Student: This site has a phenylalanine on a strand, with basic residues nearby. The target is a PepSY domain-containing protein from Laribacter, and the binder is a nanobody.

Target: MSPAPYAVALLAFSSTPVLADPPATPCTQAPRSEWMSDEKLLTAVRQQGYKLKRFDMERNCAEVEGWNAQGARVELRLDPTSARVVSCKYK

Starting binder: EVQLVESGGGLVQAGGSLRLSCVASGITFGEEWLAWYRQPPGNERDWVATIRDSDTDYADSVKGRFTVSRDNAKNTLYLQMNSLEPEDTATYYCWDSGRIIWGQGTLVTVSS

Co-folded model of the target and the binder:
């Protein structure tokens, strides 16, 4: 059996016959007891100049959709222990 | 004291409809985004729908079945839920992004 001719290869390796995306990397490894409350976290985000459209907590990240201080649409992933922006995607 | 109060939840058969309301007291809903979230039993809270003025957006799982709206004169946010499925069973929460506050939740149970 073995192996795997193609694919894996390719990529992967990382490998498997599944073509699904891997899980996204968490924003923190800290347990929930160290996370800021939703209210404190999102207040800190607004204090950085963002307007909030929605937010979700997924994979140990706070995910926020909204606008930055310049009015550009953004999707943020934040570390919930500190409100640090881990990534920002412009729309 | 500033509060959001949800109402309109209850038991309904699959295929049925409910309308939820969220009334703000102590404040008037402003120009910021308002949203509905839901928390199914034993699961995380999930986003359902959001509205600002006439701009709306919905989770894929509810598009075409749920409609979010607001009535500024009544200081009320609404969620019209049609074609309900057992998977819609959850506690539904109102959220105000401008003040970062939640309502207390209203339970919706959809039976087959």
């Amino acid at each position: 059996m073995s192996p795997a001719p193609y694919a894996v290869a390719l990529l992967a390796f990382s490998s498997t016959p599944v073509l699904a995306d891997p899980p996204a990397t968490p924003c923190t490894q800290a347990p929930r007891s160290e996370w800021m409350s939703d209210e404190k976290l999102l207040t800190a985000v607004r204090q950085q100049g963002y307007k909030l459209k929605r937010f979700d907590m997924e994979r140990n990240c706070a995910e926020v959709e909204g606008w930055n201080a310049q009015g550009a649409r953004v999707e943020l992933r934040l570390d919930p222990t500190s409100a640090r922006v881990v990534s920002c995607k412009y729309k | 004291e500033v509060q959001l109060v949800e109402s309109g939840g209850g038991l309904v058969q699959a295929g049925g409809s409910l309308r939820l309301s969220c009334v703000a007291s102590g404040i008037t809903f402003g120009e910021e985004w308002l949203a509905w979230y839901r928390q199914p039993p034993g699961n995380e809270r999930d986003w359902v729908a959001t509205i600002r003025d006439s701009d709306t957006d919905y989770a894929d799982s509810v598009k075409g079945r749920f409609t979010v709206s607001r009535d500024n004169a009544k200081n009320t946010l609404y969620l019209q839920m049609n074609s309900l499925e057992p998977e819609d069973t959850a506690t539904y929460y109102c959220w105000d992004s401008g003040r970062i506050i939640w309502g207390q939740g209203t339970l919706v149970t959809v039976s087959s």

How do they meet?

Tutor: All structures and outcomes here are computed, not measured. With each chain numbered sequentially, not by an antibody scheme, that residue is target Phe55, and binder Tyr37, Trp95 and Trp102 gather around it. Binder Glu32 forms salt bridges with target Arg46 and Lys51.

Student: The first candidate is S97Y. Binder Ser97, in CDR3, rests against target Leu52 and hydrogen-bonds to its backbone. Is the mutation beneficial, detrimental or neutral?

Tutor: Detrimental, by prediction. No reliable pose emerges, so I can only infer that tyrosine cannot reproduce serine's close approach to the backbone.

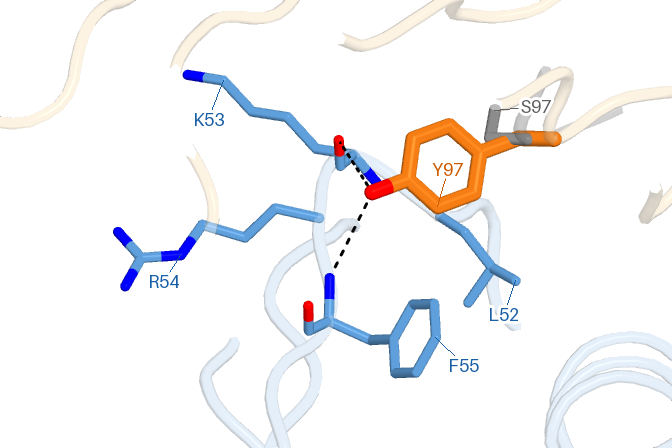
S97Y beside target Leu52 to Phe55, with the old side chain gray, the new one orange and target residues blue. Only one of the repeated predictions is pictured each time, with dashes for its possible hydrogen bonds; the description keeps to bonds found in a majority of the models.

Student: What do L34M and I100T do to binding? Binder Leu34, in CDR1, has no stable contact, while Ile100, in CDR3, lies against target Glu39, Leu42 and Arg46.

Tutor: They strengthen predicted binding, making this the running best. Met34 gains no contact. Thr100 still touches target Leu42 and Arg46, and hydrogen-bonds to Thr43 and the Glu39 backbone. A hydroxyl plausibly suits this partly polar helix, though neither mutation is tested alone.

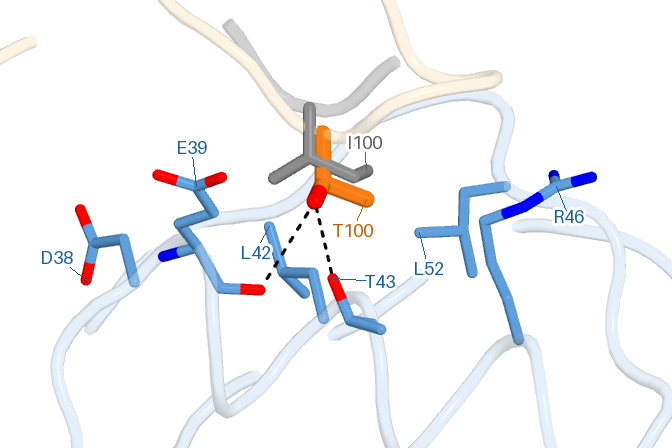
I100T with target Glu39, Leu42, Thr43 and Arg46.

Student: Is S97A with G98K a gain-of-binding variant? Binder Ser97 holds target Leu52, and the backbone of its neighbour Gly98 bonds to target Arg46.

Tutor: No, it is predicted to lose a great deal, and its placement is uncertain. Alanine lacks the hydroxyl and lysine brings positive charge toward a basic patch, so either could be responsible.

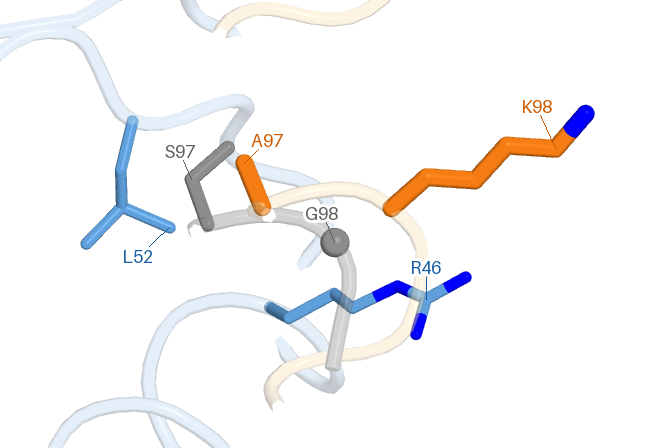
S97A and G98K with target Arg46 and Leu52.

Student: Take G98D, replacing that same glycine bonded to target Arg46. Is it stronger or weaker than the running best?

Tutor: Weaker, in the model. The backbone bond survives and binder Trp95 reaches target Lys53, but binder Glu32 loses its salt bridges to Arg46 and Lys51. The two acidic side chains may compete for one patch.

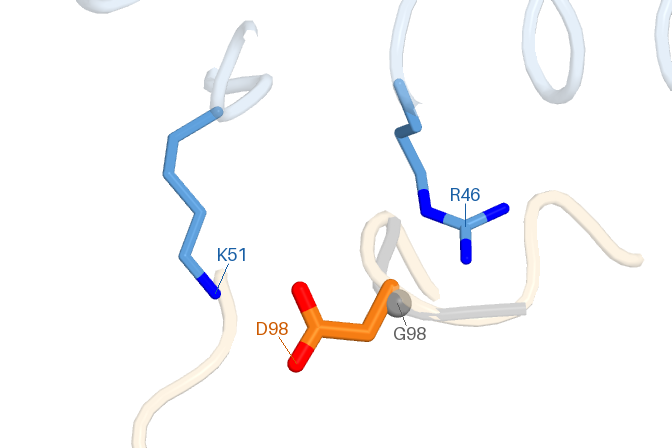
G98D with target Arg46 and Lys51.

Student: Which label fits G98D with R99H? Binder Gly98 bonds to target Arg46, and binder Arg99 only grazes target Thr43.

Tutor: Detrimental, as computed. Asp98 keeps the backbone bond and pairs with target Lys51, while His99 has no lasting contact. Binder Glu32 again loses its bridges, and Thr100 loses its bond to the target Glu39 backbone. Those losses probably outweigh the new pairing.

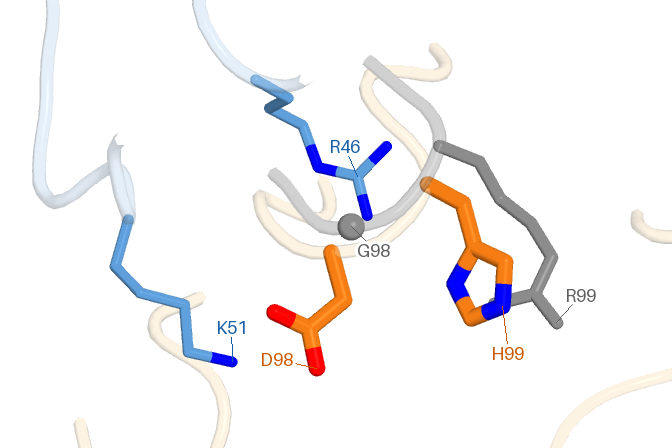
G98D and R99H with target Arg46 and Lys51.

Student: What happens with S97Y and T100L? Binder Ser97 bonds to target Leu52, and Thr100 to target Glu39 and Thr43.

Tutor: Predicted binding weakens sharply. Tyr97 spreads along target Leu52 to Phe55, bonding to the Phe55 backbone, and Leu100 leans on the helix without hydrogen bonds. Binder Thr50 lets go of target Lys53, and Glu32 of target Lys51. Extra packing seems a poor trade for these polar contacts.

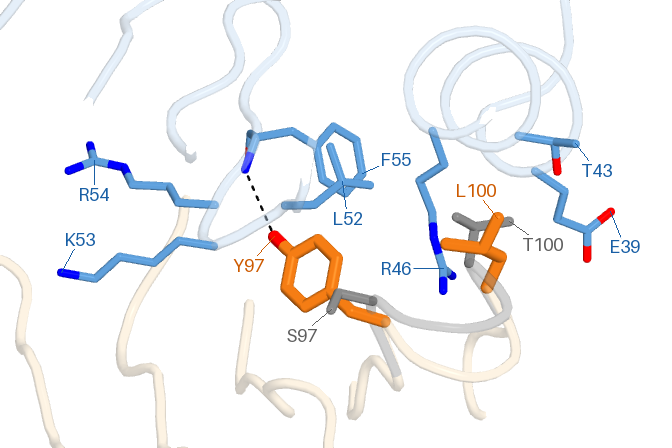
S97Y and T100L with target Glu39, Thr43, Arg46 and Leu52 to Phe55.

Student: Does G98Q with T100Y count as a gain? Both original binder residues touch target Arg46, and Thr100 also meets target Glu39, Leu42 and Thr43.

Tutor: No, a large loss of binding is predicted. There is no trustworthy pose to explain it, though a ring may be too bulky where threonine meets the helix.

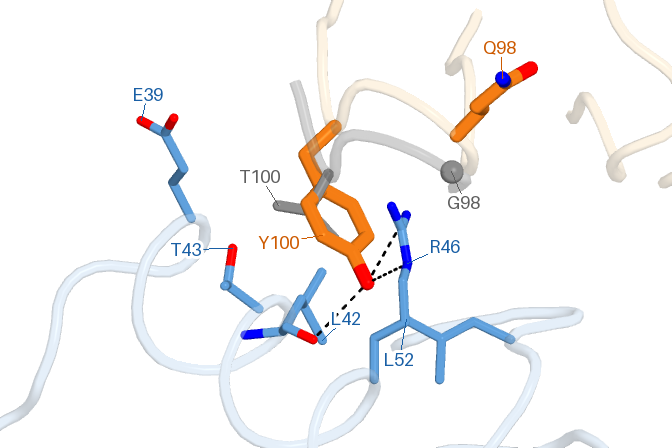
G98Q and T100Y with target Glu39, Leu42, Thr43 and Arg46.

Student: Is T50S with I101L stronger or weaker? Binder Thr50, in CDR2, touches target Lys53 and bonds to its backbone. Ile101, in CDR3, just brushes target Glu39.

Tutor: Neither: it is modelled about on par, so the running best stays. Ser50 keeps the bond without the packing, and Leu101 has no stable contact. Binder Glu32 loses its bridge to target Arg46, while some packing appears elsewhere. The hydroxyl may be what matters most at position 50.

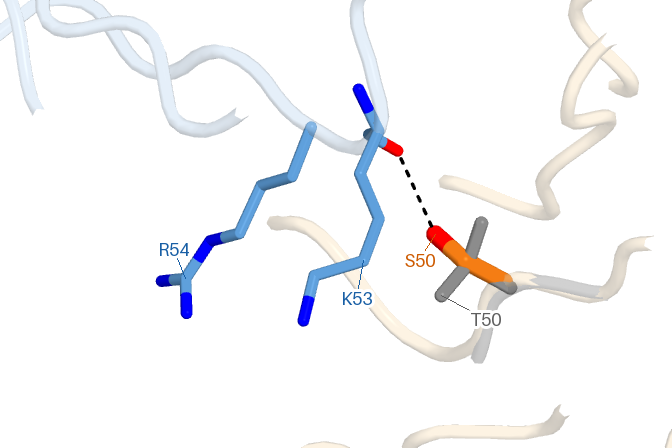
T50S with target Lys53 and Arg54.

Student: How would you label W33V with G98D? Binder Trp33, in CDR1, lies against target Lys53 and Trp67, and Gly98 bonds to target Arg46.

Tutor: Beneficial, by prediction, and both mutations enter the running best. The pose shifts: Val33 and binder Arg52 touch target Trp67, and Asp98 pairs with target Lys51 as binder Glu32 loses its bridges. Since G98D alone fares worse, valine makes the difference between those candidates, perhaps by giving the binder room to resettle. Its effect without Asp98 is unknown.

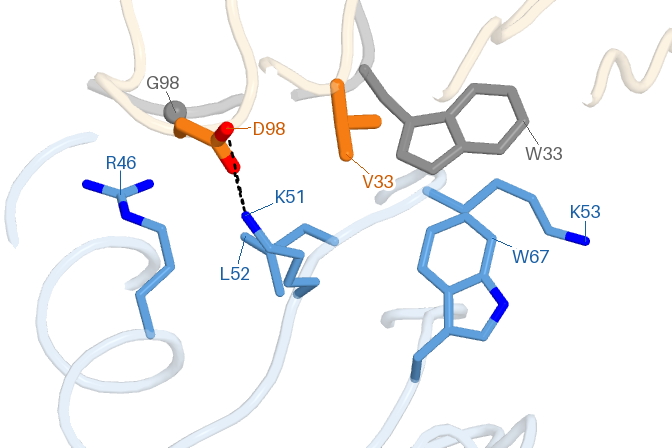
W33V and G98D with target Arg46, Lys51, Lys53 and Trp67.

Student: What does D98I do? Binder Asp98 has that bridge to target Lys51 and a backbone bond to Arg46.

Tutor: It greatly weakens modelled binding. Ile98 retains the backbone bond but cannot pair with lysine. Binder Val33 also leaves target Trp67, and Ser97 loses its bond to target Leu52, suggesting that the charge helps steady this pose.

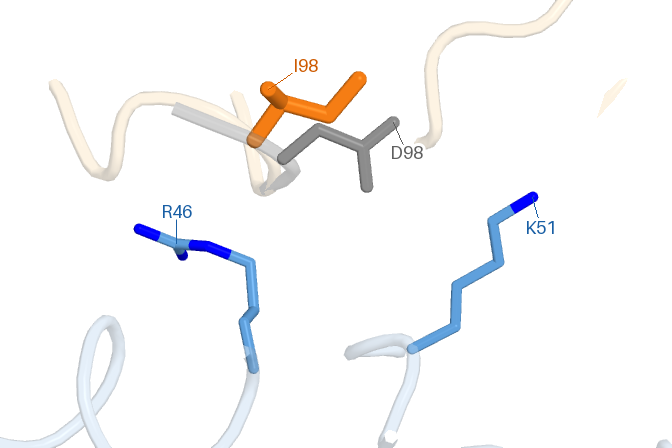
D98I with target Arg46 and Lys51.

Student: Should T50Y be considered a gain? It replaces the binder threonine bonded to the backbone of target Lys53.

Tutor: No, predicted binding falls steeply. Tyr50 lies against target Lys53 and Trp67, but the backbone bond is gone and binder Trp95 comes off target Phe55. Unlike serine, tyrosine probably holds its hydroxyl too far out.

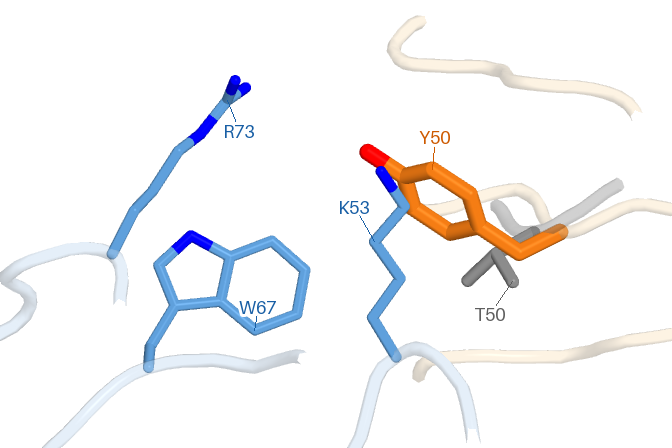
T50Y with target Lys53, Trp67 and Arg73.

Student: Is T56G with S97W stronger or weaker? Binder Thr56, in CDR2, has no regular partner, while Ser97 now bonds to target Arg46 as well as Leu52.

Tutor: Far weaker, as computed, with no dependable pose. Tryptophan may crowd the strand, or glycine may loosen CDR2, but no contacts are available to decide.

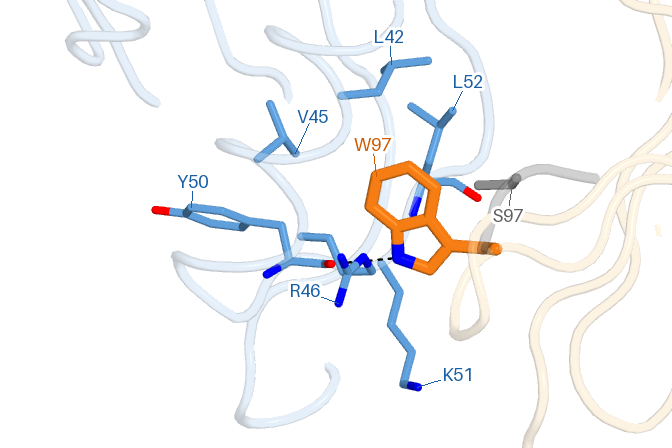
S97W with target Leu42, Arg46, Lys51 and Leu52.

Student: Choose a label for R52N with S97I. Binder Arg52, in CDR2, rests on target Trp67, and Ser97 links target Arg46 and Leu52.

Tutor: Strongly detrimental, in the prediction. Asn52 still meets Trp67. Ile97 touches target Leu52 and Lys53 but cannot make serine's side-chain bond. Binder Val33 loses Trp67, and Asp98 its salt bridge. The missing hydroxyl is a likely contributor, though it is not isolated.

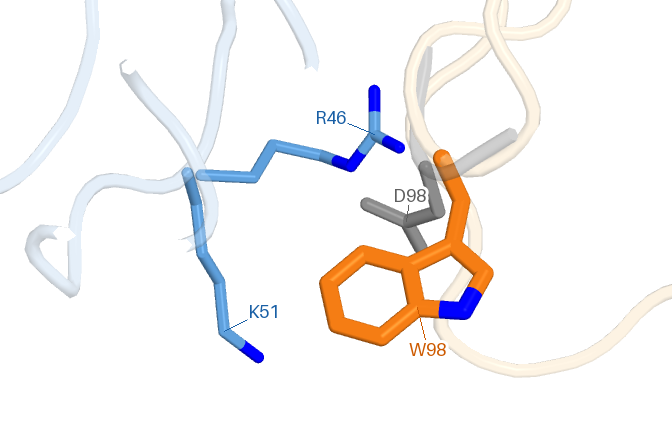
D98W with target Arg46 and Lys51.

Student: What do S97F and T100S do? Before that, though, is D98W beneficial, detrimental or neutral? It precedes R52N with S97I, comes from the same running best, and replaces the binder aspartate paired with target Lys51.

Tutor: Strongly detrimental, as modelled. Trp98 keeps the backbone bond and leans on target Arg46, but the salt bridge disappears and binder Trp95 leaves target Phe55. Bulk seems unable to replace charge. R52N with S97I loses that same bridge, and neither candidate is kept.

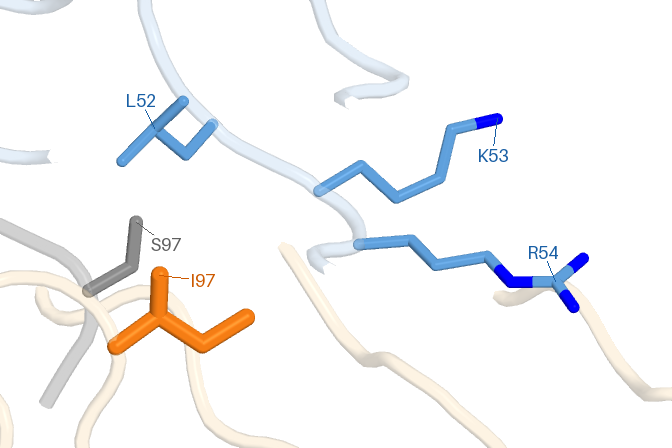
S97I with target Leu52, Lys53 and Arg54.

Student: Then is S97F with T100S a gain? Binder Ser97 bonds to target Arg46 and Leu52, while Thr100 now touches target Glu39 and Leu42 and bonds to Arg46.

Tutor: No, it loses much predicted binding. Phe97 lodges among target Leu42, Arg46, Lys51 and Leu52, and Ser100 hardly reaches the helix. The pose moves, separating binder Val33 from target Trp67 and binder Trp95 from target Phe55. The ring may act as a wedge.

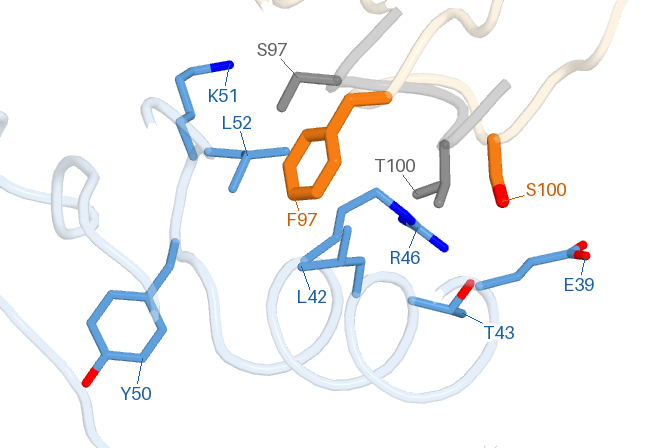
S97F and T100S with target Leu42, Thr43, Arg46, Lys51 and Leu52.

Student: Is R52H with D98Q stronger or weaker? Binder Arg52 touches target Trp67, and Asp98 pairs with target Lys51.

Tutor: Weaker, by prediction. His52 stays on Trp67 and Gln98 keeps the backbone bond to target Arg46. The lost salt bridge is the likeliest cause, though histidine could contribute.

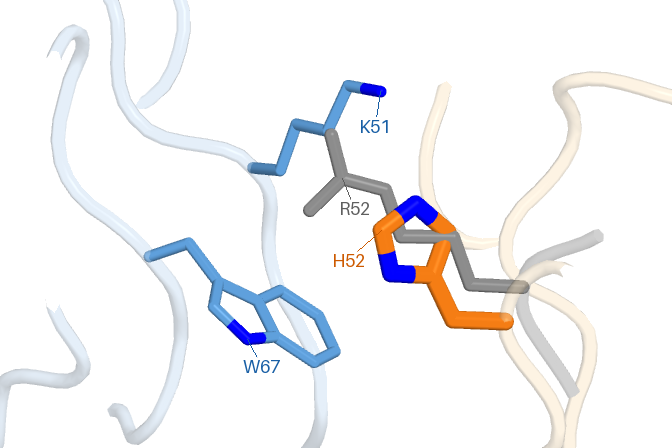
R52H with target Lys51 and Trp67.

Student: Which label fits E31A? Binder Glu31, in CDR1, makes no consistent target contact.

Tutor: Beneficial, as computed, and it becomes the running best. Ala31 has no stable contact either, and binder Ser97 stops packing against target Leu52 while keeping its hydrogen bond. The contacts do not explain this gain.

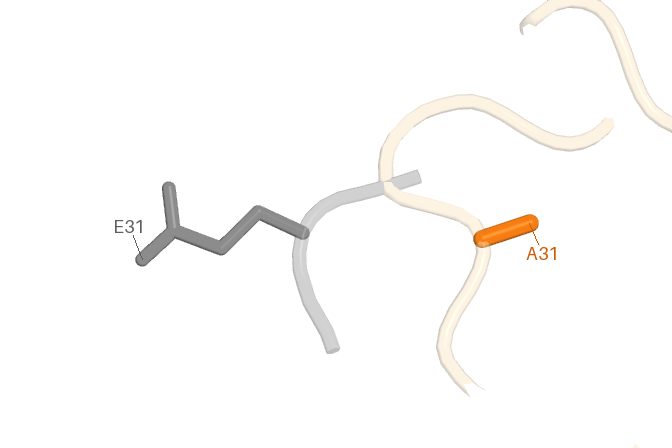
E31A, with the old binder laid onto the new pose and no target residue close enough to draw.

Student: What do V33Q and R52D do to binding? Binder Val33 and Arg52 both rest on target Trp67.

Tutor: They are predicted to weaken it severely, leaving no convincing pose. Glutamine and aspartate may cover the aromatic ring less well than valine and arginine's long side chain.

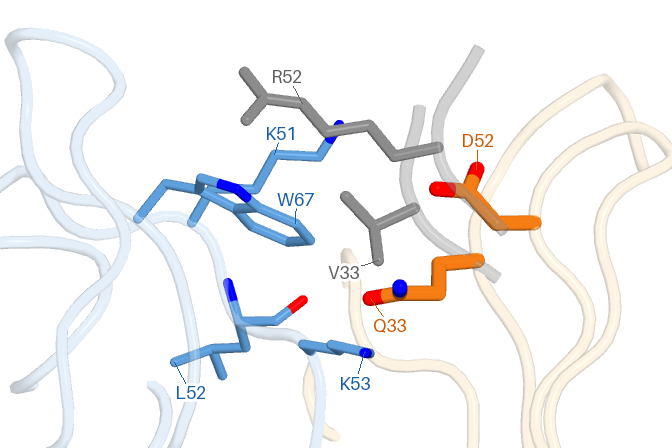
V33Q and R52D with target Lys51, Leu52, Lys53 and Trp67.

Student: Which design is best overall?

Tutor: The one carrying E31A, W33V, L34M, G98D and I100T. It is predicted to bind far better than the start, with a confidently modelled interface.

Final binder: EVQLVESGGGLVQAGGSLRLSCVASGITFGAEVMAWYRQPPGNERDWVATIRDSDTDYADSVKGRFTVSRDNAKNTLYLQMNSLEPEDTATYYCWDSDRTIWGQGTLVTVSS

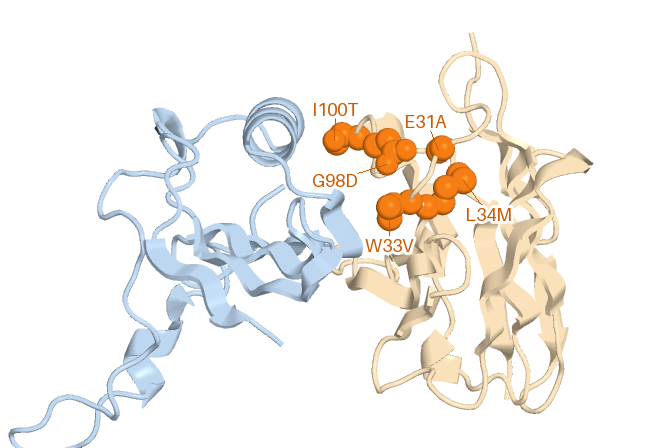
The final complex, with the target pale blue, the binder pale orange and side chains that differ from the start as orange spheres.

Student: So what does this target want from a binder?

Tutor: The predictions favor designs that keep binder Tyr37, Trp95 and Trp102 around target Phe55, with small hydroxyl side chains at binder positions 50 and 97 bonding to the strand's backbone. They favor threonine at 100 against the helix, and Val33 with Arg52 on target Trp67, although those positions change only in paired mutations.

Alongside Val33, they favor aspartate at 98, facing target Arg46 and Lys51. That preference depends on context: the aspartate hurts with Trp33 present, and in the final model it is binder Glu32 that pairs with Lys51. They disfavor bulky residues at 50 and 97, uncharged replacements for Asp98, and trading a hydrogen bond to the target's backbone for extra packing.